Target, a MutT/nudix family protein from Mesobacillus: MNFDTIIEDPLQANVERTIERVAIRAIIMVNNRILLIQSSRGDFKFPGGGLEENESHEECLIREVREETGYIHCIVNDKVGTVTEKKMDEYINNALFQMTSHYYLCDLATDEKQPYNWLGTKLN
Starting binder, a nanobody: QVQLVESGGGLVQPGGSLRLSCAASGIDISTSAAGWYRQAPGKQRELVARSGVRSPNIYADSVKGRFTISRDNDKSTVYLQMNSLKPEDTAVYYCNIVPFNPGKGSNLRSWGQGTQVTVSS

Predicted structure:
């Protein structure tokens, strides 16, 4: 299974600047359930987050899964798709905001977790 | 050092069966993800089947119901049982093992050399 989806608003003005962000997301099965995190707004999303400078997708996923769920034994498997969202930025005039989210199948080697509040918080 | 040795390929008629084996040394496969990939001439390598540690097995749509991935952790071996083989299954089949690598934030991936499967009348 593989997907490559683009979601974009119609462009209404000249684009003078592009703001690019990359996010990496994990699809993890635990006891035949998909592991999700709940945002502060109540929405559920896949564990993951923004790619940092000098970080591979695998490194990002292992870091984000540890920070958001506490699981420390994440195995990053196959990439299964991307979602690219393009819209005009809310704050910077004539700027296109582009978020590309890469999705990977992941597995947990063990149930071992670090303490919940050690590296960060799970979104609520 | 991780070493992977695939075996069990060969020439078979359509409708036939083969069992591929991937013997792994230097690694604990009980905590590793394992998979079989294939590459036909002129095509890109594709996932055939994956056996997770805690996740369910995953199969390419083209092989569901015909192929079964399994493992024997005591023998450090991953298997691919291939039934009802079709000419479209002709490819070099590769074993892939992905062990857990704590603390560094990246996984070390290992590949075998491949075993040829040919399905022809």
């Amino acid at each position: 299974m593989n997907f490559d989806t683009i979601i974009e608003d119609p462009l209404q003005a000249n684009v003078e600047r592009t703001i690019e962000r990359v996010a990496i997301r994990a699809i993890i099965m635990v006891n035949n359930r998909i592991l999700l995190i709940q945002s502060s707004r109540g929405d559920f999303k896949f564990p993951g987050g923004g790619l940092e400078e000098n970080e591979s997708h695998e490194e990002c996923l292992i870091r984000e899964v540890r920070e958001e769920t506490g699981y420390i034994h994440c195995i990053v498997n196959d990439k299964v798709g991307t979602v690219t969202e393009k819209k005009m930025d809310e704050y910077i005039n004539n700027a296109l905001f582009q978020m590309t989210s890469h999705y990977y199948l992941c597995d947990l080697a063990t149930d071992e977790k670090q303490p919940y509040n050690w590296l960060g918080t799970k979104l609520n | 050092q991780v070493q992977l040795v695939e075996s069990g390929g060969g020439l078979v008629q359509p409708g036939g069966s083969l069992r591929l084996s991937c013997a792994a040394s230097g690694i604990d496969i009980s905590t590793s993800a394992a998979g079989w990939y294939r590459q036909a001439p002129g095509k890109q390598r594709e996932l055939v089947a994956r056996s997770g540690v805690r996740s369910p097995n995953i199969y390419a749509d083209s092989v569901k119901g015909r192929f079964t991935i399994s493992r024997d952790n005591d023998k450090s071996t991953v298997y691919l049982q291939m039934n009802s083989l079709k000419p479209e299954d002709t490819a070099v089949y590769y074993c892939n093992i992905v062990p857990f690598n704590p603390g560094k934030g990246s996984n070390l991936r290992s590949w075998g050399q491949g075993t040829q499967v040919t399905v022809s009348s």

The site on the target combines a helix carrying Glu58 and Ile62, two strands (Cys74 to Asp78 and Leu105 to Leu108), and loops that include Met29, Ile72, His73 and Ala109 to Asp111. It offers exposed backbone, acidic side chains and greasy patches. The second strand reads Leu105, Cys106, Asp107, Leu108, so a single acidic residue sits among mostly greasy neighbors.

Every substitution below is in the binder, and numbering simply counts along each chain as shown. Structures and outcomes alike are computed, not measured: each mutant is judged from its modelled complex. The reference is the best design so far, and each mutant is compared with it.

## Mutant 1: Ile58 to Glu, Pro99 to Ala

The verdict on Ile58 to Glu with Pro99 to Ala is much improved predicted binding, and the pair becomes the reference. The starting complex has no reliable modelled placement, so there are no earlier contacts to compare. In the mutant, Glu58 in CDR2 only grazes the target's Leu105, and Ala99 in CDR3 only grazes its Ile75. Such light contacts do not explain so large a gain, and the two substitutions cannot be separated.

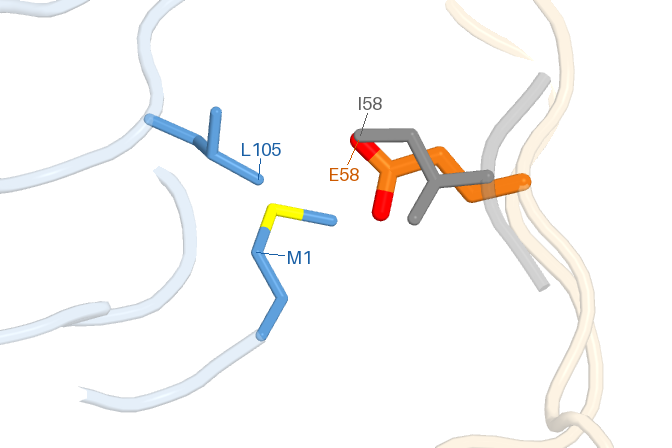
Ile58 to Glu in the binder, with the old side chain gray, the new one orange, and the target's Met1 and Leu105 blue. In every panel, a dashed line is a polar contact in that particular model; a bond that most other predictions lack is treated as absent in the text.

## Mutant 2: Thr31 to Val

There is reason to expect that Thr31 to Val makes binding to the target neither stronger nor weaker, so the reference stays. Residue 31 lies in CDR1. Both Thr and Val lightly touch the target's Ile75, Ala109 and Thr110. The two side chains are similar in size, and the threonine hydroxyl makes no recorded hydrogen bond to the target, which probably explains the tie.

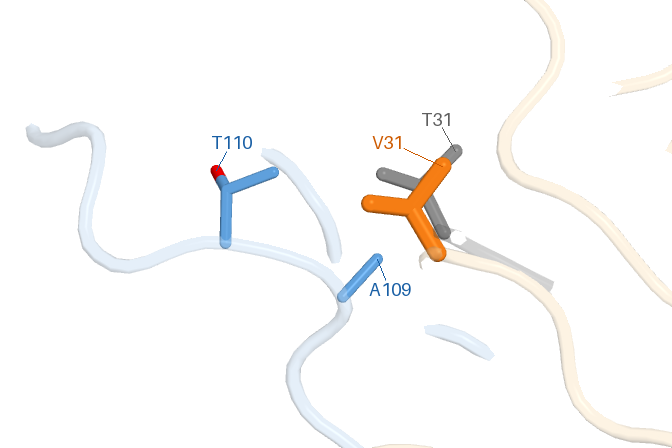
Thr31 to Val in the binder, near the target's Ala109 and Thr110.

## Mutant 3: Arg50 to Met, Phe100 to Gln, Gly105 to Tyr

When Arg50 to Met, Phe100 to Gln and Gly105 to Tyr are introduced, the complex with the target is predicted to be far weaker. The reference stays. In that reference, Arg50 in CDR2 packs against the target's Asn77 and forms a salt bridge with its Asp78. In CDR3, Phe100 packs on the target's Ile72 and His73, while Gly105 skims Glu58, Glu59 and Ile62. The mutant has no dependable placement. Losing the positive charge opposite Asp78 may contribute, but three changes arrive together.

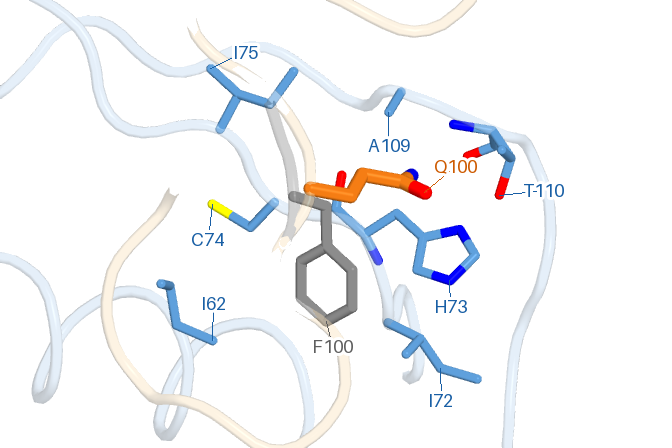
Phe100 to Gln in the binder, laid onto the earlier design's pose, near the target's Ile72 and His73.

## Mutant 4: Gly52 to Ala, Ser55 to Leu, Ala99 to Tyr

With Gly52 to Ala, Ser55 to Leu and Ala99 to Tyr, the binder is expected to bind far less tightly, and the reference stays. Ser55, in CDR2, hydrogen-bonds to the target's Asp107 through both backbone and side chain. Leu55 instead packs on the target's Met29 and Asp107. Residues 52 and 99 keep their slight contacts with Asp107 and Ile75. The whole pose shifts, and binder residues Tyr37, Ser106 and Arg109 lose contacts too. A likely factor is that leucine's side chain cannot hydrogen-bond to Asp107, though no single change can be blamed.

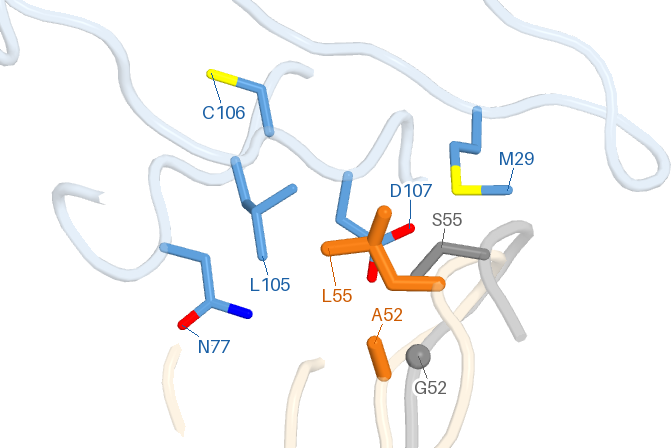
Ser55 to Leu and Gly52 to Ala in the binder, near the target's Met29, Cys106 and Asp107.

## Mutant 5: Arg50 to Ile, Ser106 to Val

The verdict on Arg50 to Ile with Ser106 to Val is strongly reduced predicted binding; the reference stays. Arg50 again supplies packing on the target's Asn77 and the salt bridge with Asp78, while Ser106 in CDR3 packs on the target's Glu58. The mutant's placement is too uncertain to yield contacts. Uncharged isoleucine cannot replace the salt bridge, which plausibly matters, but Ser106 changes as well.

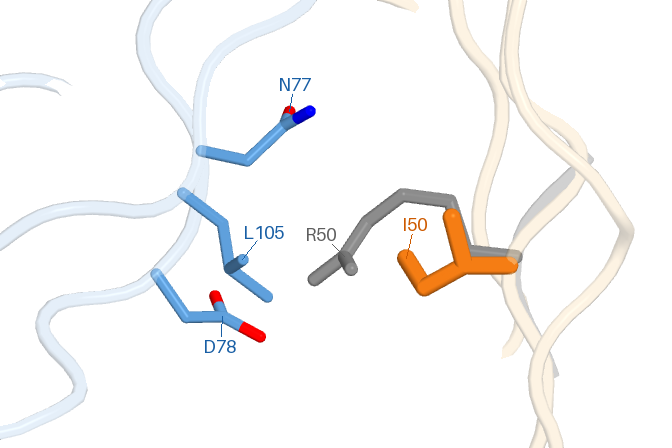
Arg50 to Ile in the binder, laid onto the earlier design's pose, near the target's Asn77 and Asp78.

## Mutant 6: Arg54 to Phe

There is reason to expect that Arg54 to Phe makes binding to the target stronger, and the mutant becomes the reference. In CDR2, Arg54 packs on the target's Leu108 and forms a salt bridge with its Asp111. Phe54 gives up that salt bridge but packs on Val30, Leu108, Thr110 and Asp111. The backbone hydrogen bond to Asp107 survives. Nearby, the binder's Thr31 now packs on the target's Ala109, and Ser55 gains a hydrogen bond to the backbone of Cys106. The broad, greasy ring probably suits this patch; here the substitution acts alone.

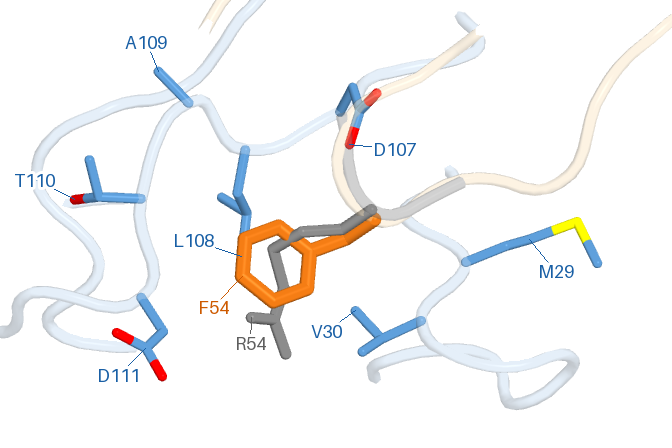
Arg54 to Phe in the binder, near the target's Val30, Leu108, Thr110 and Asp111.

## Mutant 7: Ser32 to Trp, Arg50 to Lys, Gly105 to Tyr

When Ser32 to Trp, Arg50 to Lys and Gly105 to Tyr are introduced, the complex with the target is predicted to be far weaker. The reference stays. Lys50 keeps the salt bridge with the target's Asp78 but loses the packing on Asn77. Trp32 in CDR1 only grazes the target's Ala109, and Tyr105 packs on its Arg66. Meanwhile, the binder's Tyr37 loses its hydrogen bond to Asp78, and residues 53 and 54 lose backbone hydrogen bonds to Asp107. The two bulky newcomers may disturb the fit, but the trio cannot be untangled.

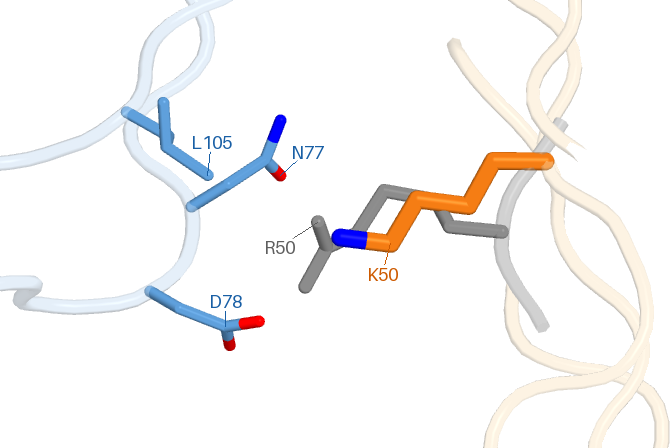
Arg50 to Lys in the binder, near the target's Asn77 and Asp78.

## Mutant 8: Ala33 to Ser, Ala34 to Met, Gly103 to Ser

With Ala33 to Ser, Ala34 to Met and Gly103 to Ser, the binder is expected to bind more tightly, and the mutant becomes the reference. In CDR1, Ala33 merely brushes the target's Ile75 and Asn77, whereas Ser33 hydrogen-bonds to Asn77. Met34, also in CDR1, and Ser103 in CDR3 have no lasting target contact, like the residues they replace. The binder's Arg50 also gains a hydrogen bond to Asn77. A polar serine beside a polar asparagine is a reasonable partial explanation, but the other two substitutions may contribute indirectly.

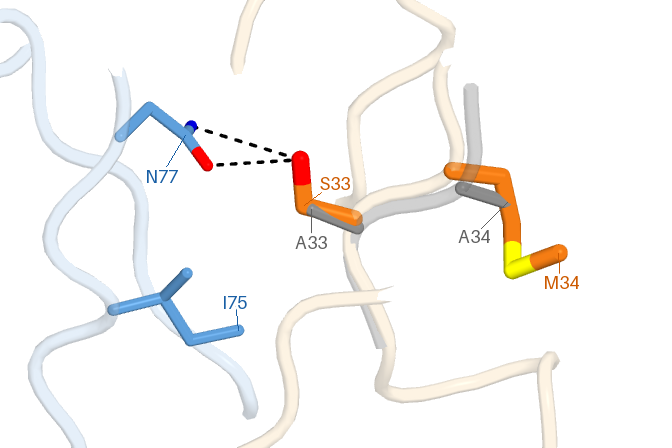
Ala33 to Ser and Ala34 to Met in the binder, near the target's Ile75 and Asn77.

## Mutant 9: Phe54 to Arg, Glu58 to Ile

The verdict on Phe54 to Arg with Glu58 to Ile is unchanged predicted binding, so the reference stays. Both substitutions restore residues of the starting binder. Arg54 keeps the packing on the target's Leu108, Thr110 and Asp111 and regains the salt bridge with Asp111. Ile58 packs on the target's Leu105, which Glu58 only grazes. The regained charge pairing may offset the lost aromatic ring, though the change at 58 could equally be doing the balancing.

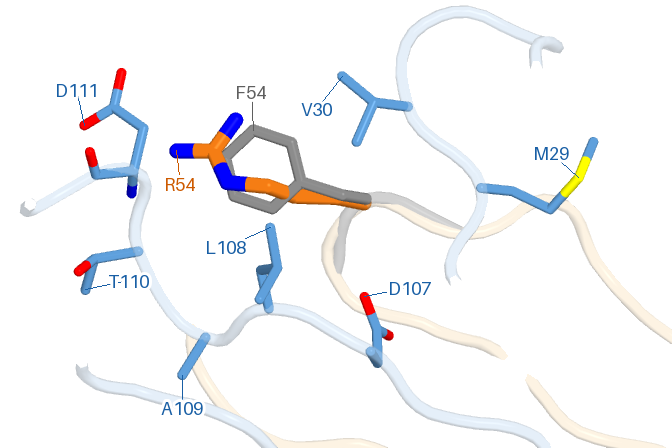
Phe54 to Arg in the binder, near the target's Leu108, Thr110 and Asp111.

## Mutant 10: Phe54 to Leu, Ser106 to His, Asn107 to His

There is reason to expect that Phe54 to Leu, Ser106 to His and Asn107 to His make binding to the target weaker. The reference stays. Leu54 retains the listed contacts of Phe54, and residue 106 still only skims the target's Glu58 and Ile62. In CDR3, Asn107 hydrogen-bonds through its side chain to the backbone of the target's Cys74 and Val76; His107 keeps only the Val76 bond, while packing more widely. That lost bond may matter, but the contacts explain the result only in part.

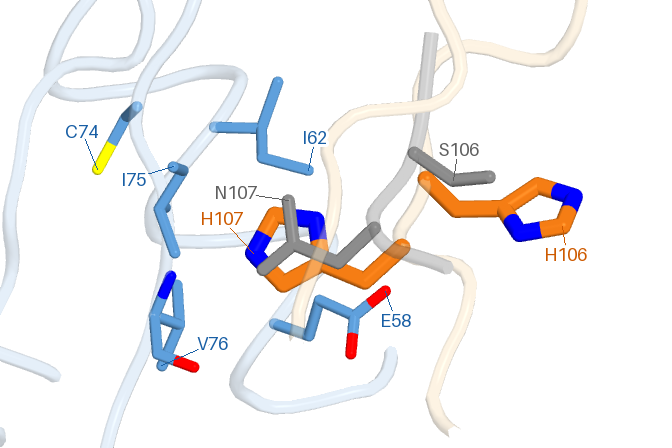
Asn107 to His and Ser106 to His in the binder, near the target's Glu58, Cys74 and Val76.

## Mutant 11: Arg50 to Asn, Ser55 to Met, Phe100 to Lys

When Arg50 to Asn, Ser55 to Met and Phe100 to Lys are introduced, the complex with the target is predicted to be far weaker, and the reference stays. In it, Arg50 packs on and hydrogen-bonds to the target's Asn77, Ser55 hydrogen-bonds to Asp107 and to the backbone of Cys106, and Phe100 packs on Ile62 and His73. The mutant has no trustworthy placement. Replacing an aromatic ring with a charged lysine may hurt the greasy contact, but all three positions change together.

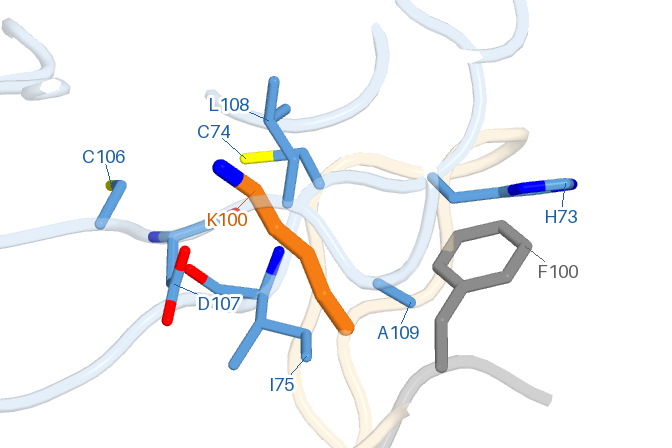
Phe100 to Lys in the binder, laid onto the earlier design's pose, near the target's His73 and Ala109.

## Mutant 12: Ser55 to Ile, Asn107 to Asp

With Ser55 to Ile and Asn107 to Asp, the binder is expected to bind far less tightly; the reference stays. The contacts at stake are Ser55's hydrogen bonds to the target's Cys106 backbone and Asp107, and Asn107's bonds to Glu58 and to the backbone of Cys74 and Val76. No new contacts can be read, because the placement is unreliable. Asp107 in the binder would put a negative charge near the target's Glu58, a plausible source of repulsion, but the loss of Ser55 is tangled up with it.

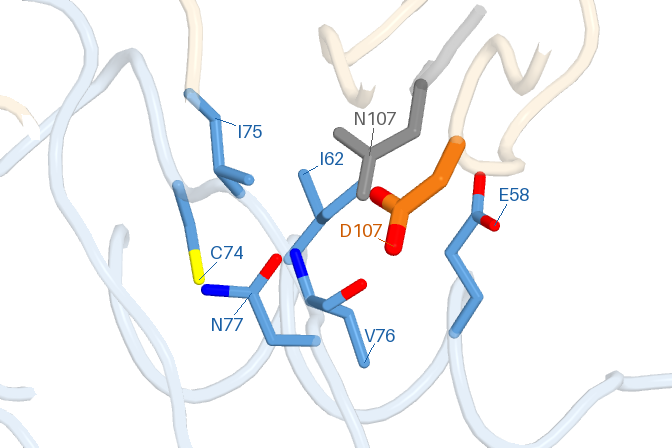
Asn107 to Asp in the binder, laid onto the earlier design's pose, near the target's Glu58, Cys74 and Val76.

## Mutant 13: Gly52 to Ile

The verdict on Gly52 to Ile is strongly reduced predicted binding, and the reference stays. Gly52, in CDR2, lightly touches the target's Asp107; Ile52 packs on it. Yet around this new contact, the binder's Arg50 loses its hydrogen bond to the target's Asn77, and Ser55 loses its backbone bond to Asp107 and its side-chain bond to the Cys106 backbone. The added bulk probably displaces these neighbors. This substitution stands alone, so the loss belongs to it.

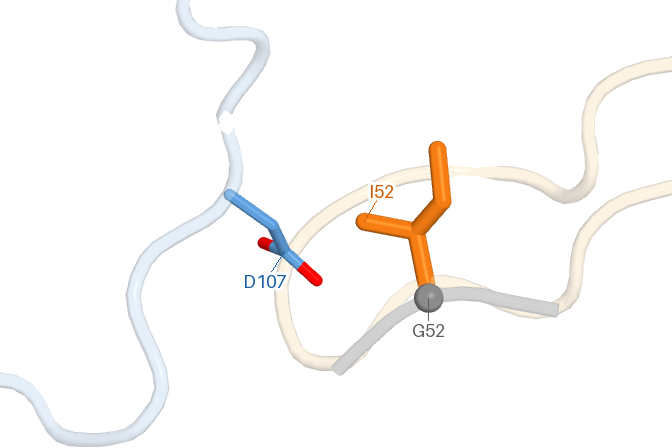
Gly52 to Ile in the binder, near the target's Asp107.

## Mutant 14: Asn107 to Lys

There is reason to expect that Asn107 to Lys makes binding to the target much weaker. The reference stays. Lys107 gains a salt bridge with the target's Glu58, but the residue loses its backbone hydrogen bond to Glu58 and its side-chain bonds to the backbone of Cys74 and Val76. It also stops packing on Ile75. One new charge pair apparently does not repay those losses, and no other substitution shares the blame.

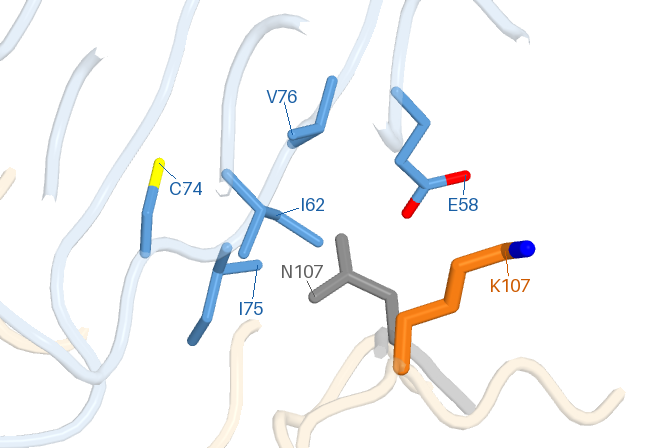
Asn107 to Lys in the binder, near the target's Glu58, Cys74, Ile75 and Val76.

## Mutant 15: Ser33 to Arg, Arg109 to Gly

When Ser33 to Arg and Arg109 to Gly are introduced, the complex with the target is predicted to be far weaker, so the reference stays. Arg33 keeps the hydrogen bond to the target's Asn77 and adds packing on Ile75. In CDR3, Arg109 forms a salt bridge with the target's Glu58 and hydrogen-bonds to the backbone of Val76; Gly109 does neither. The binder's Tyr37 and Arg50 also lose contacts. Glycine has no side chain to replace arginine's bonds, a likely part of the loss, though Arg33 may add to it.

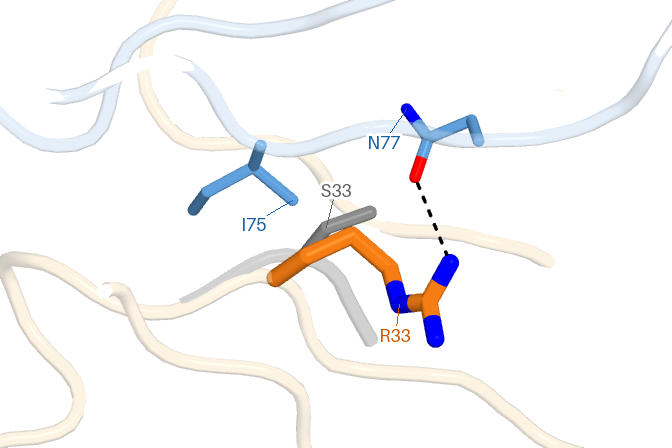
Ser33 to Arg in the binder, near the target's Ile75 and Asn77.

## Mutant 16: Phe54 to Ile, Phe100 to Tyr, Asn107 to Thr

With Phe54 to Ile, Phe100 to Tyr and Asn107 to Thr, the binder is expected to bind far less tightly, and the reference stays. Ile54 packs on the target's Val30 and Leu108 but no longer on Thr110 or Asp111. Tyr100 keeps the packing on Ile62 and His73 and adds a hydrogen bond to Arg66. Thr107 packs on Glu58 but makes none of Asn107's hydrogen bonds. Those missing bonds are a plausible cause, although the substitutions are not tested separately here.

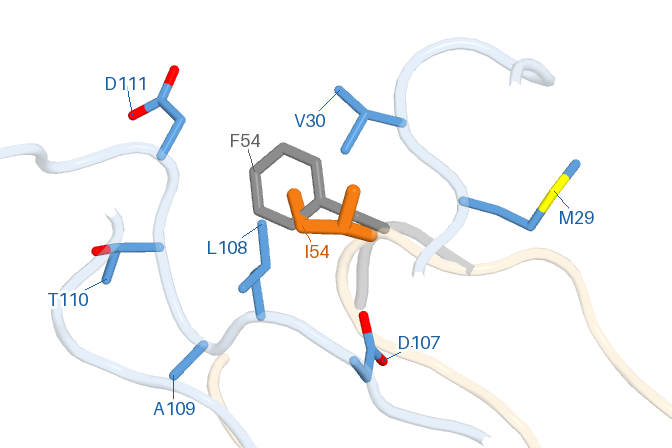
Phe54 to Ile in the binder, near the target's Val30, Leu108, Thr110 and Asp111.

## Mutant 17: Thr31 to Ala, Ser33 to Gly, Ser106 to Gly

The verdict on Thr31 to Ala, Ser33 to Gly and Ser106 to Gly is reduced predicted binding; the reference stays. Ala31 only grazes the target's Ala109, where Thr31 packs. Gly33 loses the hydrogen bond to Asn77, and residue 106 still just touches Glu58 and Ile62. The binder's Tyr37 loses its contacts with the target's Asp78, and the binder's own Glu58 now sits near that like-charged aspartate. Trimming side chains probably costs contacts, but the share of each change is unknown.

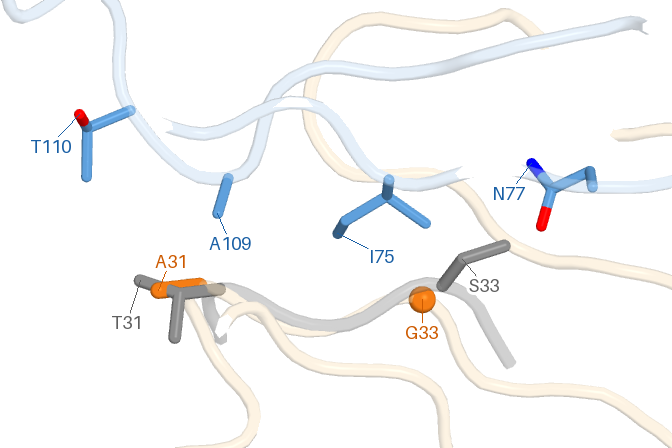
Thr31 to Ala and Ser33 to Gly in the binder, near the target's Asn77 and Ala109.

## Mutant 18: Val53 to Pro, Phe100 to Leu

There is reason to expect that Val53 to Pro with Phe100 to Leu makes binding to the target weaker. The reference stays. In CDR2, Val53 makes a backbone hydrogen bond to the target's Asp107; Pro53 loses it and packs on Ala109. Leu100 keeps its packing on His73, exchanges Ile62 for Ala109, and lacks the aromatic ring. Proline's limited capacity for backbone hydrogen bonding may explain part of the drop, but the two changes are not separated.

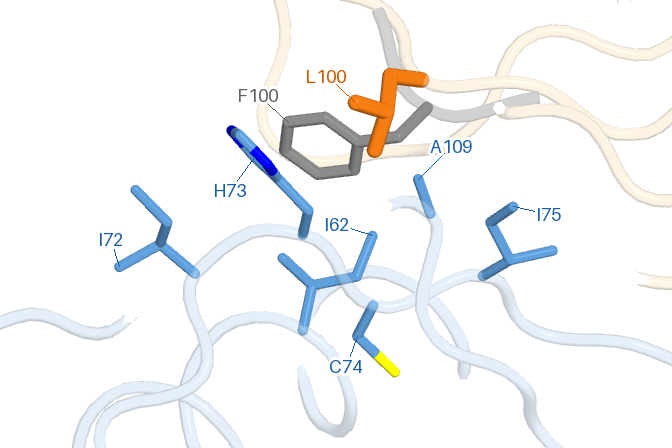
Phe100 to Leu in the binder, near the target's Ile62, His73 and Ala109.

## The best design

The best design overall is mutant 8. Relative to the starting binder, it carries Ile58 to Glu, Pro99 to Ala, Arg54 to Phe, Ala33 to Ser, Ala34 to Met and Gly103 to Ser. It is predicted to bind far better than the start, with a confidently modelled interface; whether it really binds is unknown.

Final binder: QVQLVESGGGLVQPGGSLRLSCAASGIDISTSSMGWYRQAPGKQRELVARSGVFSPNEYADSVKGRFTISRDNDKSTVYLQMNSLKPEDTAVYYCNIVAFNPSKGSNLRSWGQGTQVTVSS

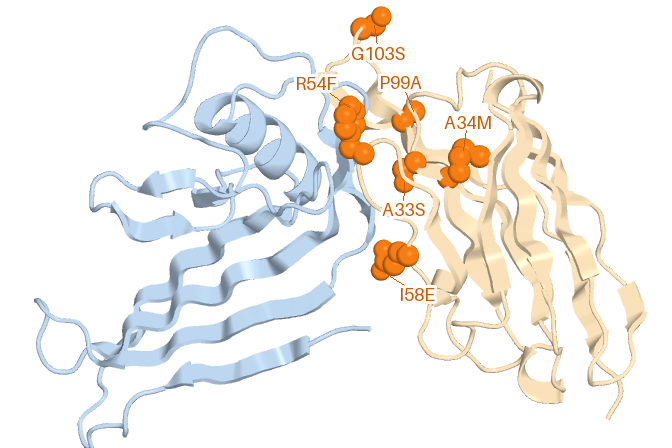
The whole final complex, with the target pale blue, the binder pale orange, and the side chains that differ from the start shown as orange spheres.

## What this target wants from a binder

The predictions favor a CDR2 that lies along the target's Asp107 strand. Position 52 should stay glycine: isoleucine alone is heavily penalized. Position 55 favors a small polar serine, since Leu, Met and Ile all appear in much weaker mutants, though always in company. At 54, Phe beats Arg when tested alone, yet Arg returns level when Glu58 also becomes Ile, so both remain credible. Leu and Ile at 54 occur only in mutants that lose ground for possibly other reasons.

Position 50 favors arginine, facing the target's Asn77 and Asp78. Met, Ile, Asn and even Lys accompany large losses, but none is tested alone.

In CDR3, asparagine at 107 is the clearest requirement. It reaches the target's backbone at Cys74 and Val76, and Lys alone is much worse despite its salt bridge. Asp, Thr and His also appear in weaker mutants. Phe100 supplies greasy, aromatic packing; Gln, Lys, Leu and Tyr all occur in losing combinations, so a ring by itself is no guarantee. Arg109 is worth keeping for its bonds to Glu58 and Val76, though its loss is tested only alongside another change.

In CDR1, serine at 33 suits the target's Asn77, with credit shared among three substitutions. Position 31 tolerates Thr or Val. The choice between Glu and Ile at 58 remains unsettled.

Above all, the predictions advise against adding bulk at Gly52, or trading Asn107's hydrogen bonds for a single new charge pair.